# Fitting a nanobody to a class II aminoacyl-tRNA synthetase domain

How can a binder cover a patch of nonpolar side chains while satisfying the charged and polar groups around it? Burying hydrocarbon is generally favorable, but taking water away from a charge is costly unless a partner replaces it. That is the problem at this site on a bacterial protein containing a class II aminoacyl-tRNA synthetase domain. All structures and binding effects described here are computed, not measured.

Target sequence: MKIQAPRGMRDFTPALLRKRNYVIDILKQQFTHYGFLPIETPAMELLSSLTGKYGDEGDQLMFKVLNSRIHEQKDAAAIQAALLTLATSGKDSTLITERALRYDLTVPFARFVASHQHELQFPFRRYQIQPVWRADRPQKGRYREFWQCDIDSIGAKSLLNECEVLQLCDAVLNA

Starting nanobody: QVQLQESGGGLVQPGGSLRLSCAASGTDIRESFMGWYRQAPGKERELVASIFRLAITFYAESVEGRFTISRDNVKNTLYLQMNSLKPEDTAMYYCRDIVTQSWGQGTQVTVSS

Predicted structure:
Amino acid sequence: MKIQAPRGMRDFTPALLRKRNYVIDILKQQFTHYGFLPIETPAMELLSSLTGKYGDEGDQLMFKVLNSRIHEQKDAAAIQAALLTLATSGKDSTLITERALRYDLTVPFARFVASHQHELQFPFRRYQIQPVWRADRPQKGRYREFWQCDIDSIGAKSLLNECEVLQLCDAVLNA
Amino acid sequence: QVQLQESGGGLVQPGGSLRLSCAASGTDIRESFMGWYRQAPGKERELVASIFRLAITFYAESVEGRFTISRDNVKNTLYLQMNSLKPEDTAMYYCRDIVTQSWGQGTQVTVSS
């Protein structure tokens, strides 16, 4: 019997969560002051939207989500063939997986802009503070689920600084 | 002043291929958000493919796997390679700088036997 979070993932206790939220609130206040607007995108994206965007290594480190109720598919032979192909070559099929957890915030942002361009005003300055998932081997200070802070603008020249919120929280906790 | 000029359209049989080009001036396509749109008769313009900074690309589901967007930063030219063309792909194709909301004049693609 195992009573634990999945490897490379963690619960946040009230004390730890308070520290993370404190950092996040400071970041939000600064971004808002400089005219960045918040967006959020779904935790999952269509696998077709993510495939090929991160190179071969990155594509293999995505957490892919098995389709629900796969046993209710009428063409069981096609599913068997798709599974065999996946097991032998690593080639995905929408019969098996249609979605994946986001690997970063950059690709979801580009999809968001493409989907909503008619209602956005440019220049557009946005921030996202959301978790991402990567199937790396877990190590101290490296998690498979961690928060990224991603800021970006379109239509204005700016040098954008990336910040991984998880690294800030780990530094506070380990200091 | 952003100016976009499409070329490379034409008549092609089903299953064939075409490569569209969009020569851009007044904008740096490497740093912008560029897209190809199409408009079939009686329908609204729809996004077909787009390319963002760092060569991040997106495709409409109807063209995924068949179309490829790319760019040549030296020539400041956007491309759309269209393979396995279907009659449903028949449309006027437009190049767009999404950030400036600039459009080209379009190039006709007709897929028929």

Numbering is sequential along each chain and follows no antibody scheme. The target offers helical V107, F109, A110, V113 and A114 and strand residue I154, along with charged K53, R111 and D152 and polar Q117. Each step modifies the current lead, initially the starting nanobody. Substitutions always refer to the binder.

## 1. I56E

I56E is predicted to be damaging. In the binder's CDR2 loop, I56 rests against target T106 and V107, whereas the glutamate variant cannot be placed reliably. A carboxylate is probably a poor replacement for hydrocarbon against these uncharged neighbors.

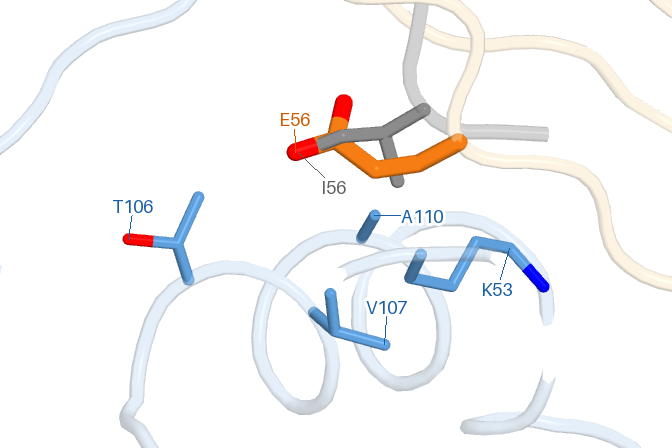
I56E, with the old side chain gray, the new one orange, and target K53, T106, V107 and A110 blue. Here and below, any dashes link polar atoms that lie close in one sampled model; only those that persist from model to model count as bonds in the text.

## 2. R53N+V99I

The prediction for R53N+V99I is damaging. Binder R53 forms a salt bridge with target D152 and a hydrogen bond to the S153 backbone, while V99 in CDR3 meets target F122 and I154. No dependable complex emerges. Losing the charge is a plausible cause, although the larger isoleucine could also contribute.

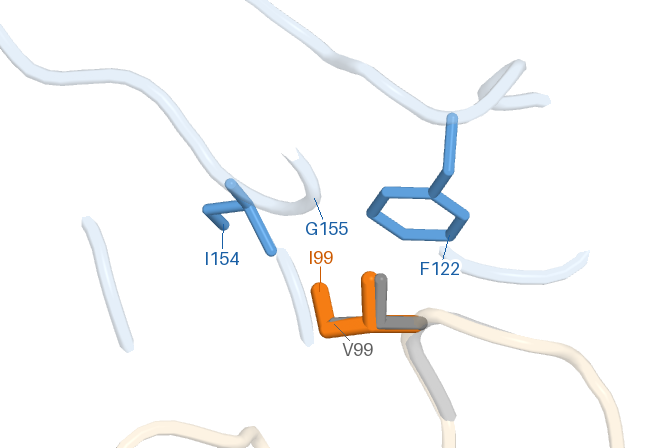
V99I, overlaid on the earlier design's pose, with target F122, I154 and G155.

## 3. S50N+R53N

S50N+R53N is also predicted to be damaging. Binder S50 only grazes target A114, and the variant's placement is uncertain. Short, neutral asparagine cannot reproduce the salt bridge to target D152, so suspicion of R53N grows, though neither step isolates it.

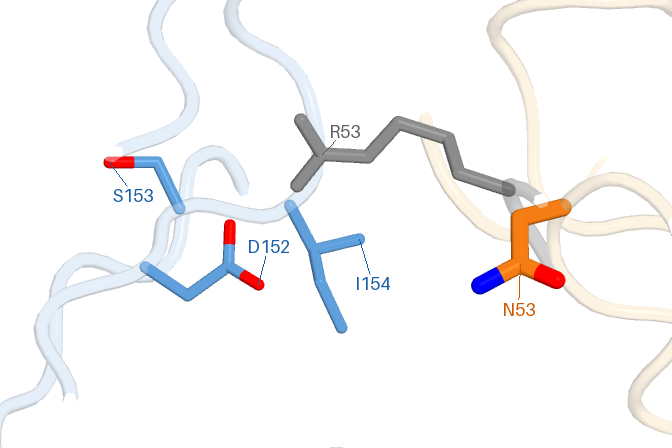
R53N beside target D152, S153 and I154.

## 4. F33W+Q101L

Combining F33W+Q101L has a damaging predicted effect. F33 in CDR1 lies against target V113 and A114, while binder Q101 just brushes target L120 and F122. Tryptophan may be too bulky against the helix, but there is no trustworthy binding geometry to confirm this.

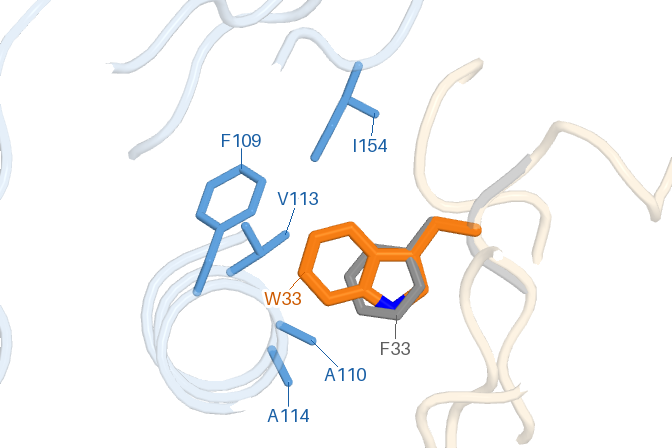
F33W, overlaid on the earlier design's pose, with target F109, A110, V113, A114 and I154.

## 5. F52N+V99Y

F52N+V99Y is expected to damage binding. Binder F52 covers target F109, A110 and I154, a nonpolar surface ill suited to a small amide. Tyrosine might also crowd the space that binder V99 occupies. The variant has no convincing placement, and either substitution could be responsible.

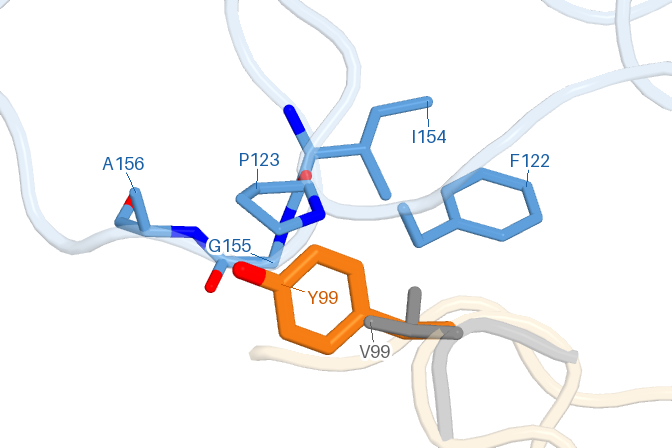
V99Y, overlaid on the earlier design's pose, with target F122, P123, I154, G155 and A156.

## 6. F52M+F58G

With F52M+F58G, the predicted effect is damaging. Binder F58 contacts target V107, A110 and R111. Glycine removes that side chain, while methionine replaces the F52 ring with a flexible chain. Losing both rings probably leaves too little packing, and the binding mode becomes uncertain.

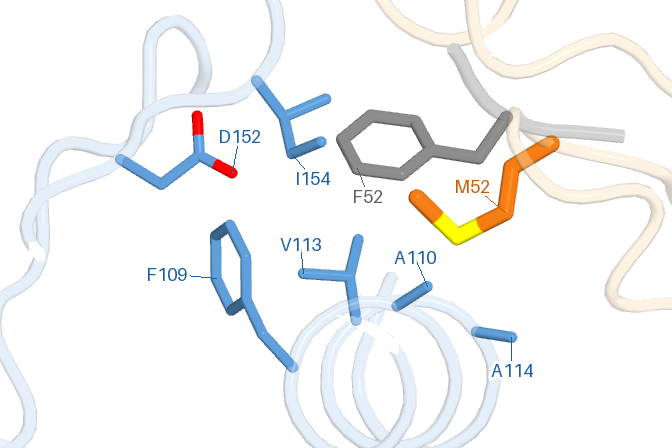
F52M among target F109, A110, V113, A114, D152 and I154.

## 7. F52R+Q101S

F52R+Q101S comes out as damaging in the prediction, with no reliable complex. Because binder Q101 makes so little contact, the likelier culprit is the charge introduced where binder F52 meets nonpolar target residues.

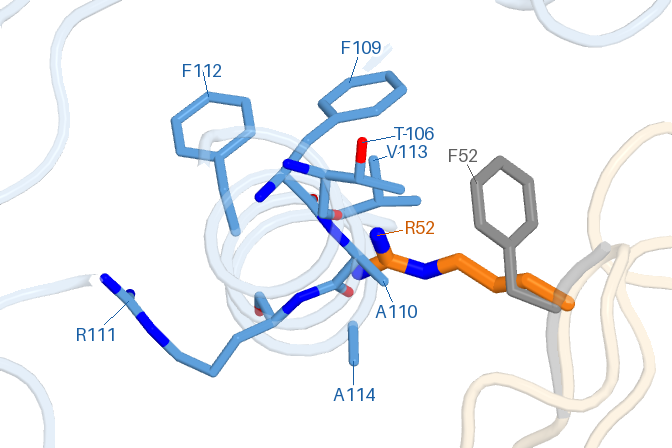
F52R, overlaid on the earlier design's pose, with target residues including F109, A110, R111 and V113.

## 8. F52G+F58L

The computed effect of F52G+F58L is damaging. Both original rings touch target A110, and this pair deletes one and replaces the other with a smaller side chain. The variant lacks a credible placement. Lost packing is a reasonable explanation, but this step cannot apportion the blame.

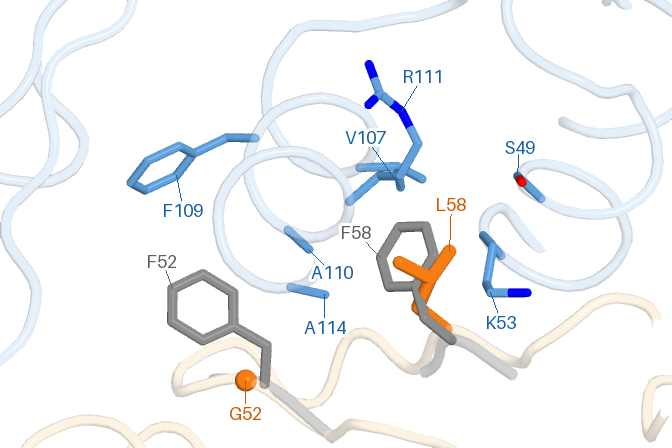
F52G+F58L with target residues including S49, V107, F109, A110 and R111.

## 9. F58L

F58L alone is predicted to be advantageous, and the variant becomes the current lead. Leucine keeps target A110 and R111 while exchanging V107 for S49. Elsewhere, binder F33 gains target A110 and I154, and binder V99 gains target G155. The smaller side chain may let the whole interface settle more closely. In hindsight, F52G looks responsible for the previous loss.

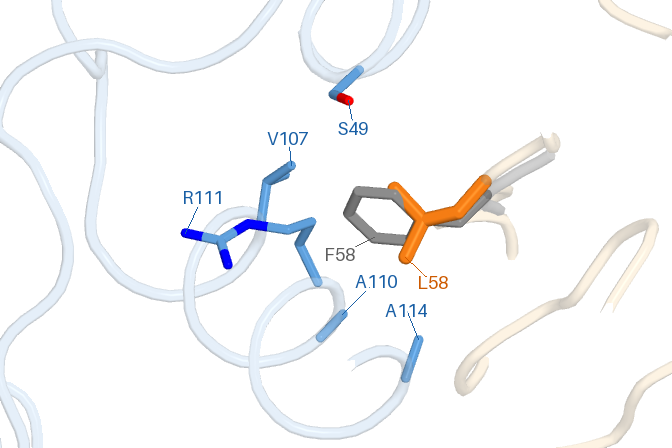
F58L with target S49, V107, A110, R111 and A114.

## 10. R53K+T57D

R53K+T57D is predicted to be damaging. The new lysine retains the salt bridge to target D152, without a hydrogen bond to S153. Binder D57 keeps its backbone hydrogen bond to target K53 and adds a salt bridge, while binder L47 reaches target A114. These mostly favorable contacts do not readily explain the result.

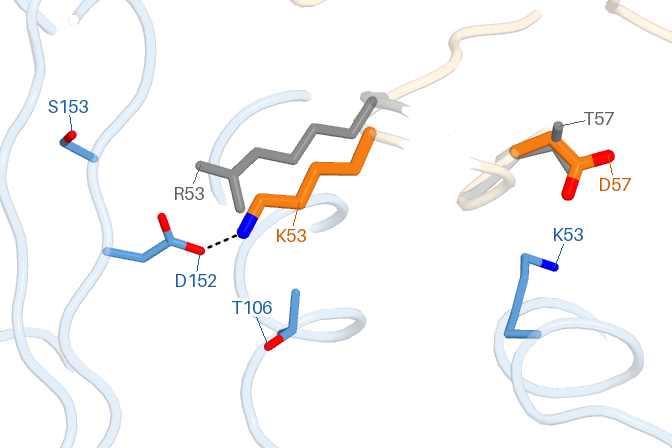
R53K+T57D with target K53, T106, D152 and S153.

## 11. E31D+L58F

For E31D+L58F, the prediction is severely damaging. Binder E31 has no persistent target contact in the current lead, and L58F reverses the gain of step 9. Yet the starting design forms a defined interface with F58 and this variant does not, so shortening residue 31 may matter too.

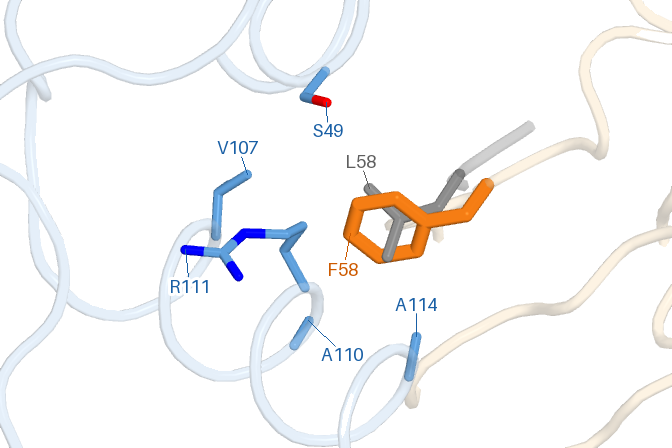
L58F with target S49, V107, A110, R111 and A114.

## 12. M34N+T57K

M34N+T57K is computed to be damaging. Binder residue 57 keeps its backbone hydrogen bond to target K53, but now brings a positive charge near that lysine. Binder residue 34 makes no stable target contact in either form. Charge repulsion or disturbed packing within the nanobody could each account for the loss.

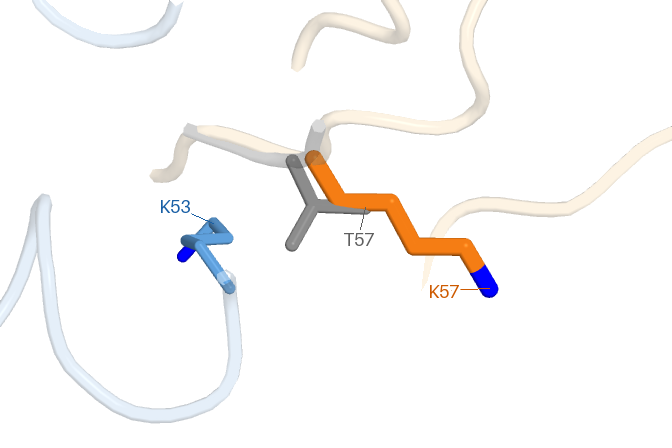
T57K beside target K53.

## 13. R96N+Q101W

The pair R96N+Q101W is predicted to be strongly damaging. Binder R96 hydrogen-bonds to target Q117, while Q101 skims target Q117 and L120. Asparagine may be too short to preserve the bond, and tryptophan may crowd this edge. Without a reliable complex, both ideas remain tentative.

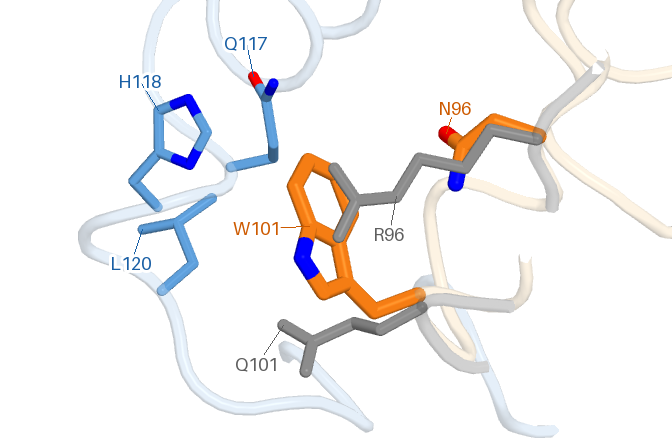
R96N+Q101W with target Q117, H118 and L120.

## 14. T57D+I98V

The predicted effect of T57D+I98V is advantageous, so both join F58L in the current lead. Binder D57 adds a salt bridge to target K53, V98 preserves the contacts with target Q117 and F122, and binder L47 gains target A114. The charge pair is an appealing explanation, but it also forms in the unfavorable step 10, so T57D cannot take sole credit.

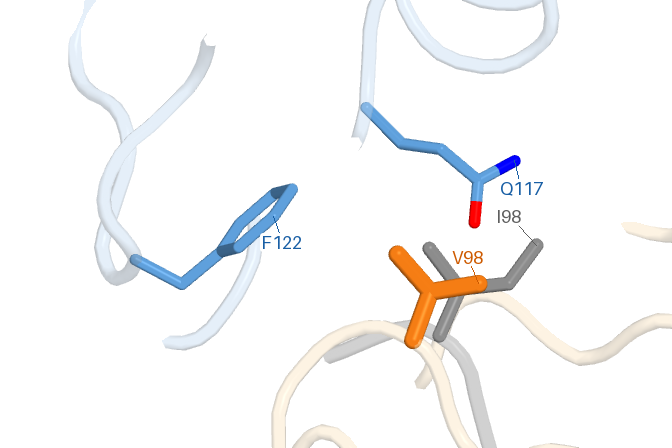
I98V beside target Q117 and F122.

## 15. R53K+L54G

R53K+L54G is predicted to be highly advantageous, and both are carried forward. Binder K53 keeps arginine's salt bridge to target D152, restores the S153 backbone hydrogen bond and lies against I154. Binder E31 gains a backbone-to-backbone hydrogen bond with target G155. Binder F52 and I56 pick up target F109 and K53, respectively, while binder F33 loses target A110 and binder L47 loses target A114.

Neither leucine nor glycine at binder position 54 steadily touches the target. Glycine allows unusual backbone angles, however, and may help the loop position its neighbors. Since R53K also appears in step 10, its value may depend on that context.

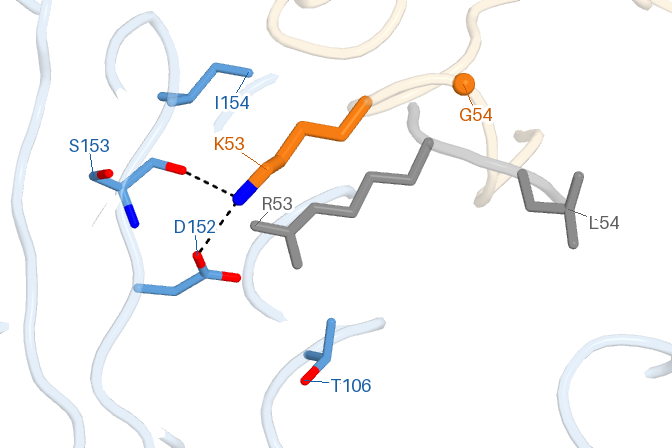
R53K+L54G with target T106, D152, S153 and I154.

## 16. F33Y+S50K

F33Y+S50K is expected to be very damaging. Binder F33 sits against target V113, A114 and I154, with binder S50 at the fringe of A114. Adding a hydroxyl and a long charged chain here may bury polar groups without partners, though the variant's geometry is too uncertain to tell.

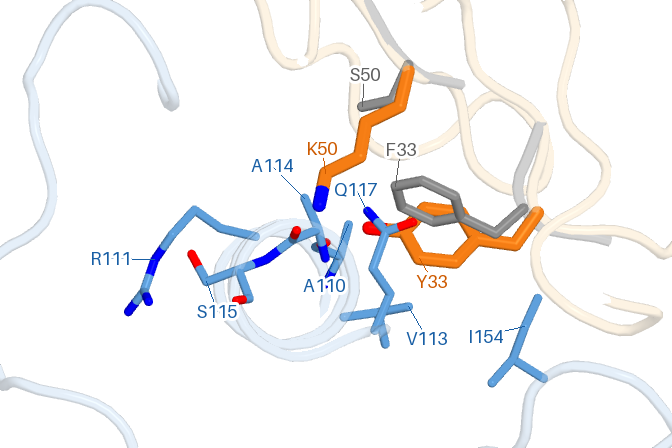
F33Y+S50K, overlaid on the earlier design's pose, with target residues including V113, A114 and I154.

## 17. F52Y

On its own, F52Y is predicted to be damaging. Tyrosine keeps target F109, A110 and I154 and adds a hydrogen bond to D152. However, it loses target V113, and the backbone bond between binder E31 and target G155 disappears. Accommodating the hydroxyl apparently costs more than its new hydrogen bond returns.

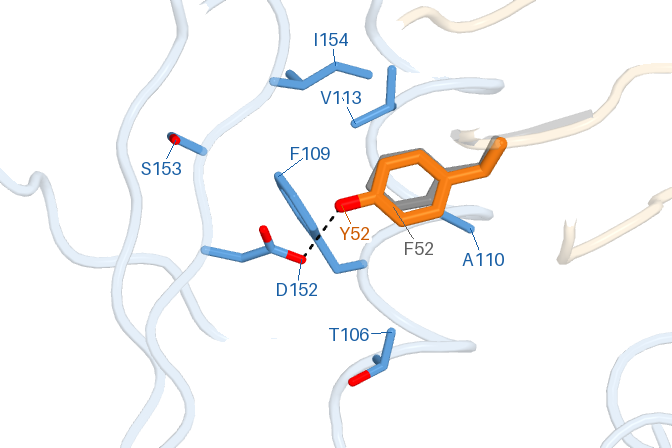
F52Y with target residues including F109, A110, V113, D152 and I154.

## 18. D57L+R96K

D57L+R96K has a damaging computed effect. Binder K96 still hydrogen-bonds to target Q117, and L57 retains the backbone bond to target K53. The lost salt bridge to that lysine is the most visible explanation, although a cost from R96K cannot be excluded.

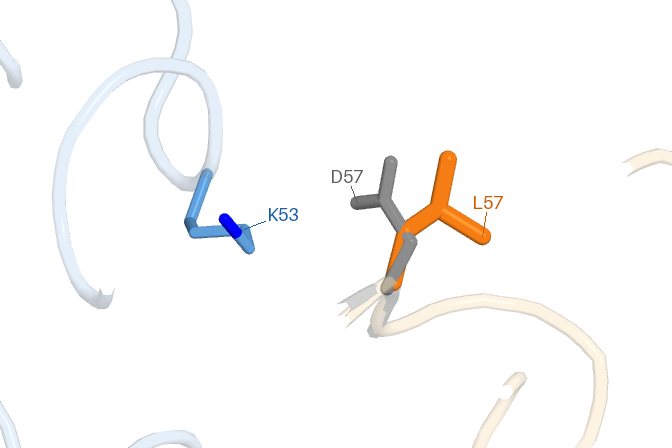
D57L beside target K53.

## What this target wants from a binder

The best design comes from step 15 and carries R53K+L54G+T57D+F58L+I98V. It is predicted to be far better than the start, and its interface is modelled with confidence.

Final sequence: QVQLQESGGGLVQPGGSLRLSCAASGTDIRESFMGWYRQAPGKERELVASIFKGAIDLYAESVEGRFTISRDNVKNTLYLQMNSLKPEDTAMYYCRDVVTQSWGQGTQVTVSS

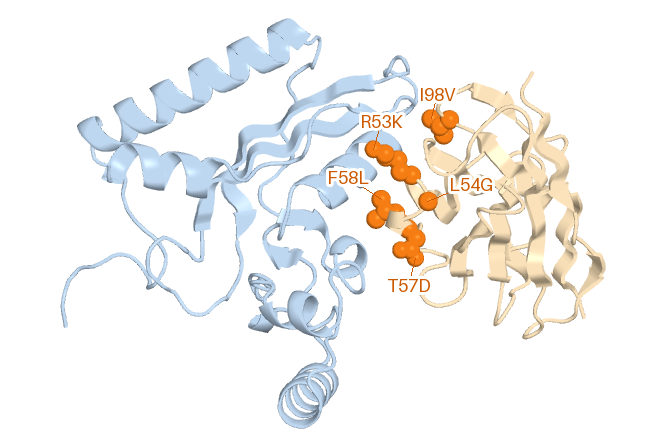
The final complex, with the target pale blue, the binder pale orange and side chains that differ from the start as orange spheres.

The predictions favor a nonpolar center. Binder F33 and F52 share target V113 and I154, I56 covers target T106 and V107, and leucine suits position 58 better than phenylalanine. In CDR3, the compact V98 and V99 meet target F122.

Around that center, they favor matched polar partners: binder K53 with target D152, binder D57 with target K53, and binder R96 and framework Y37 with target Q117. The backbone of binder E31 pairs with target G155. Binder K53 is best kept together with G54, and D57 with V98, because their predicted gains arise as pairs.

The predictions disfavor glutamate at binder position 56 and even an added hydroxyl at 52. With less certainty, since these substitutions come in pairs, they also argue against removing the ring at 52, enlarging 33, or giving up the positive charges at 53 and 96 or the negative charge at 57.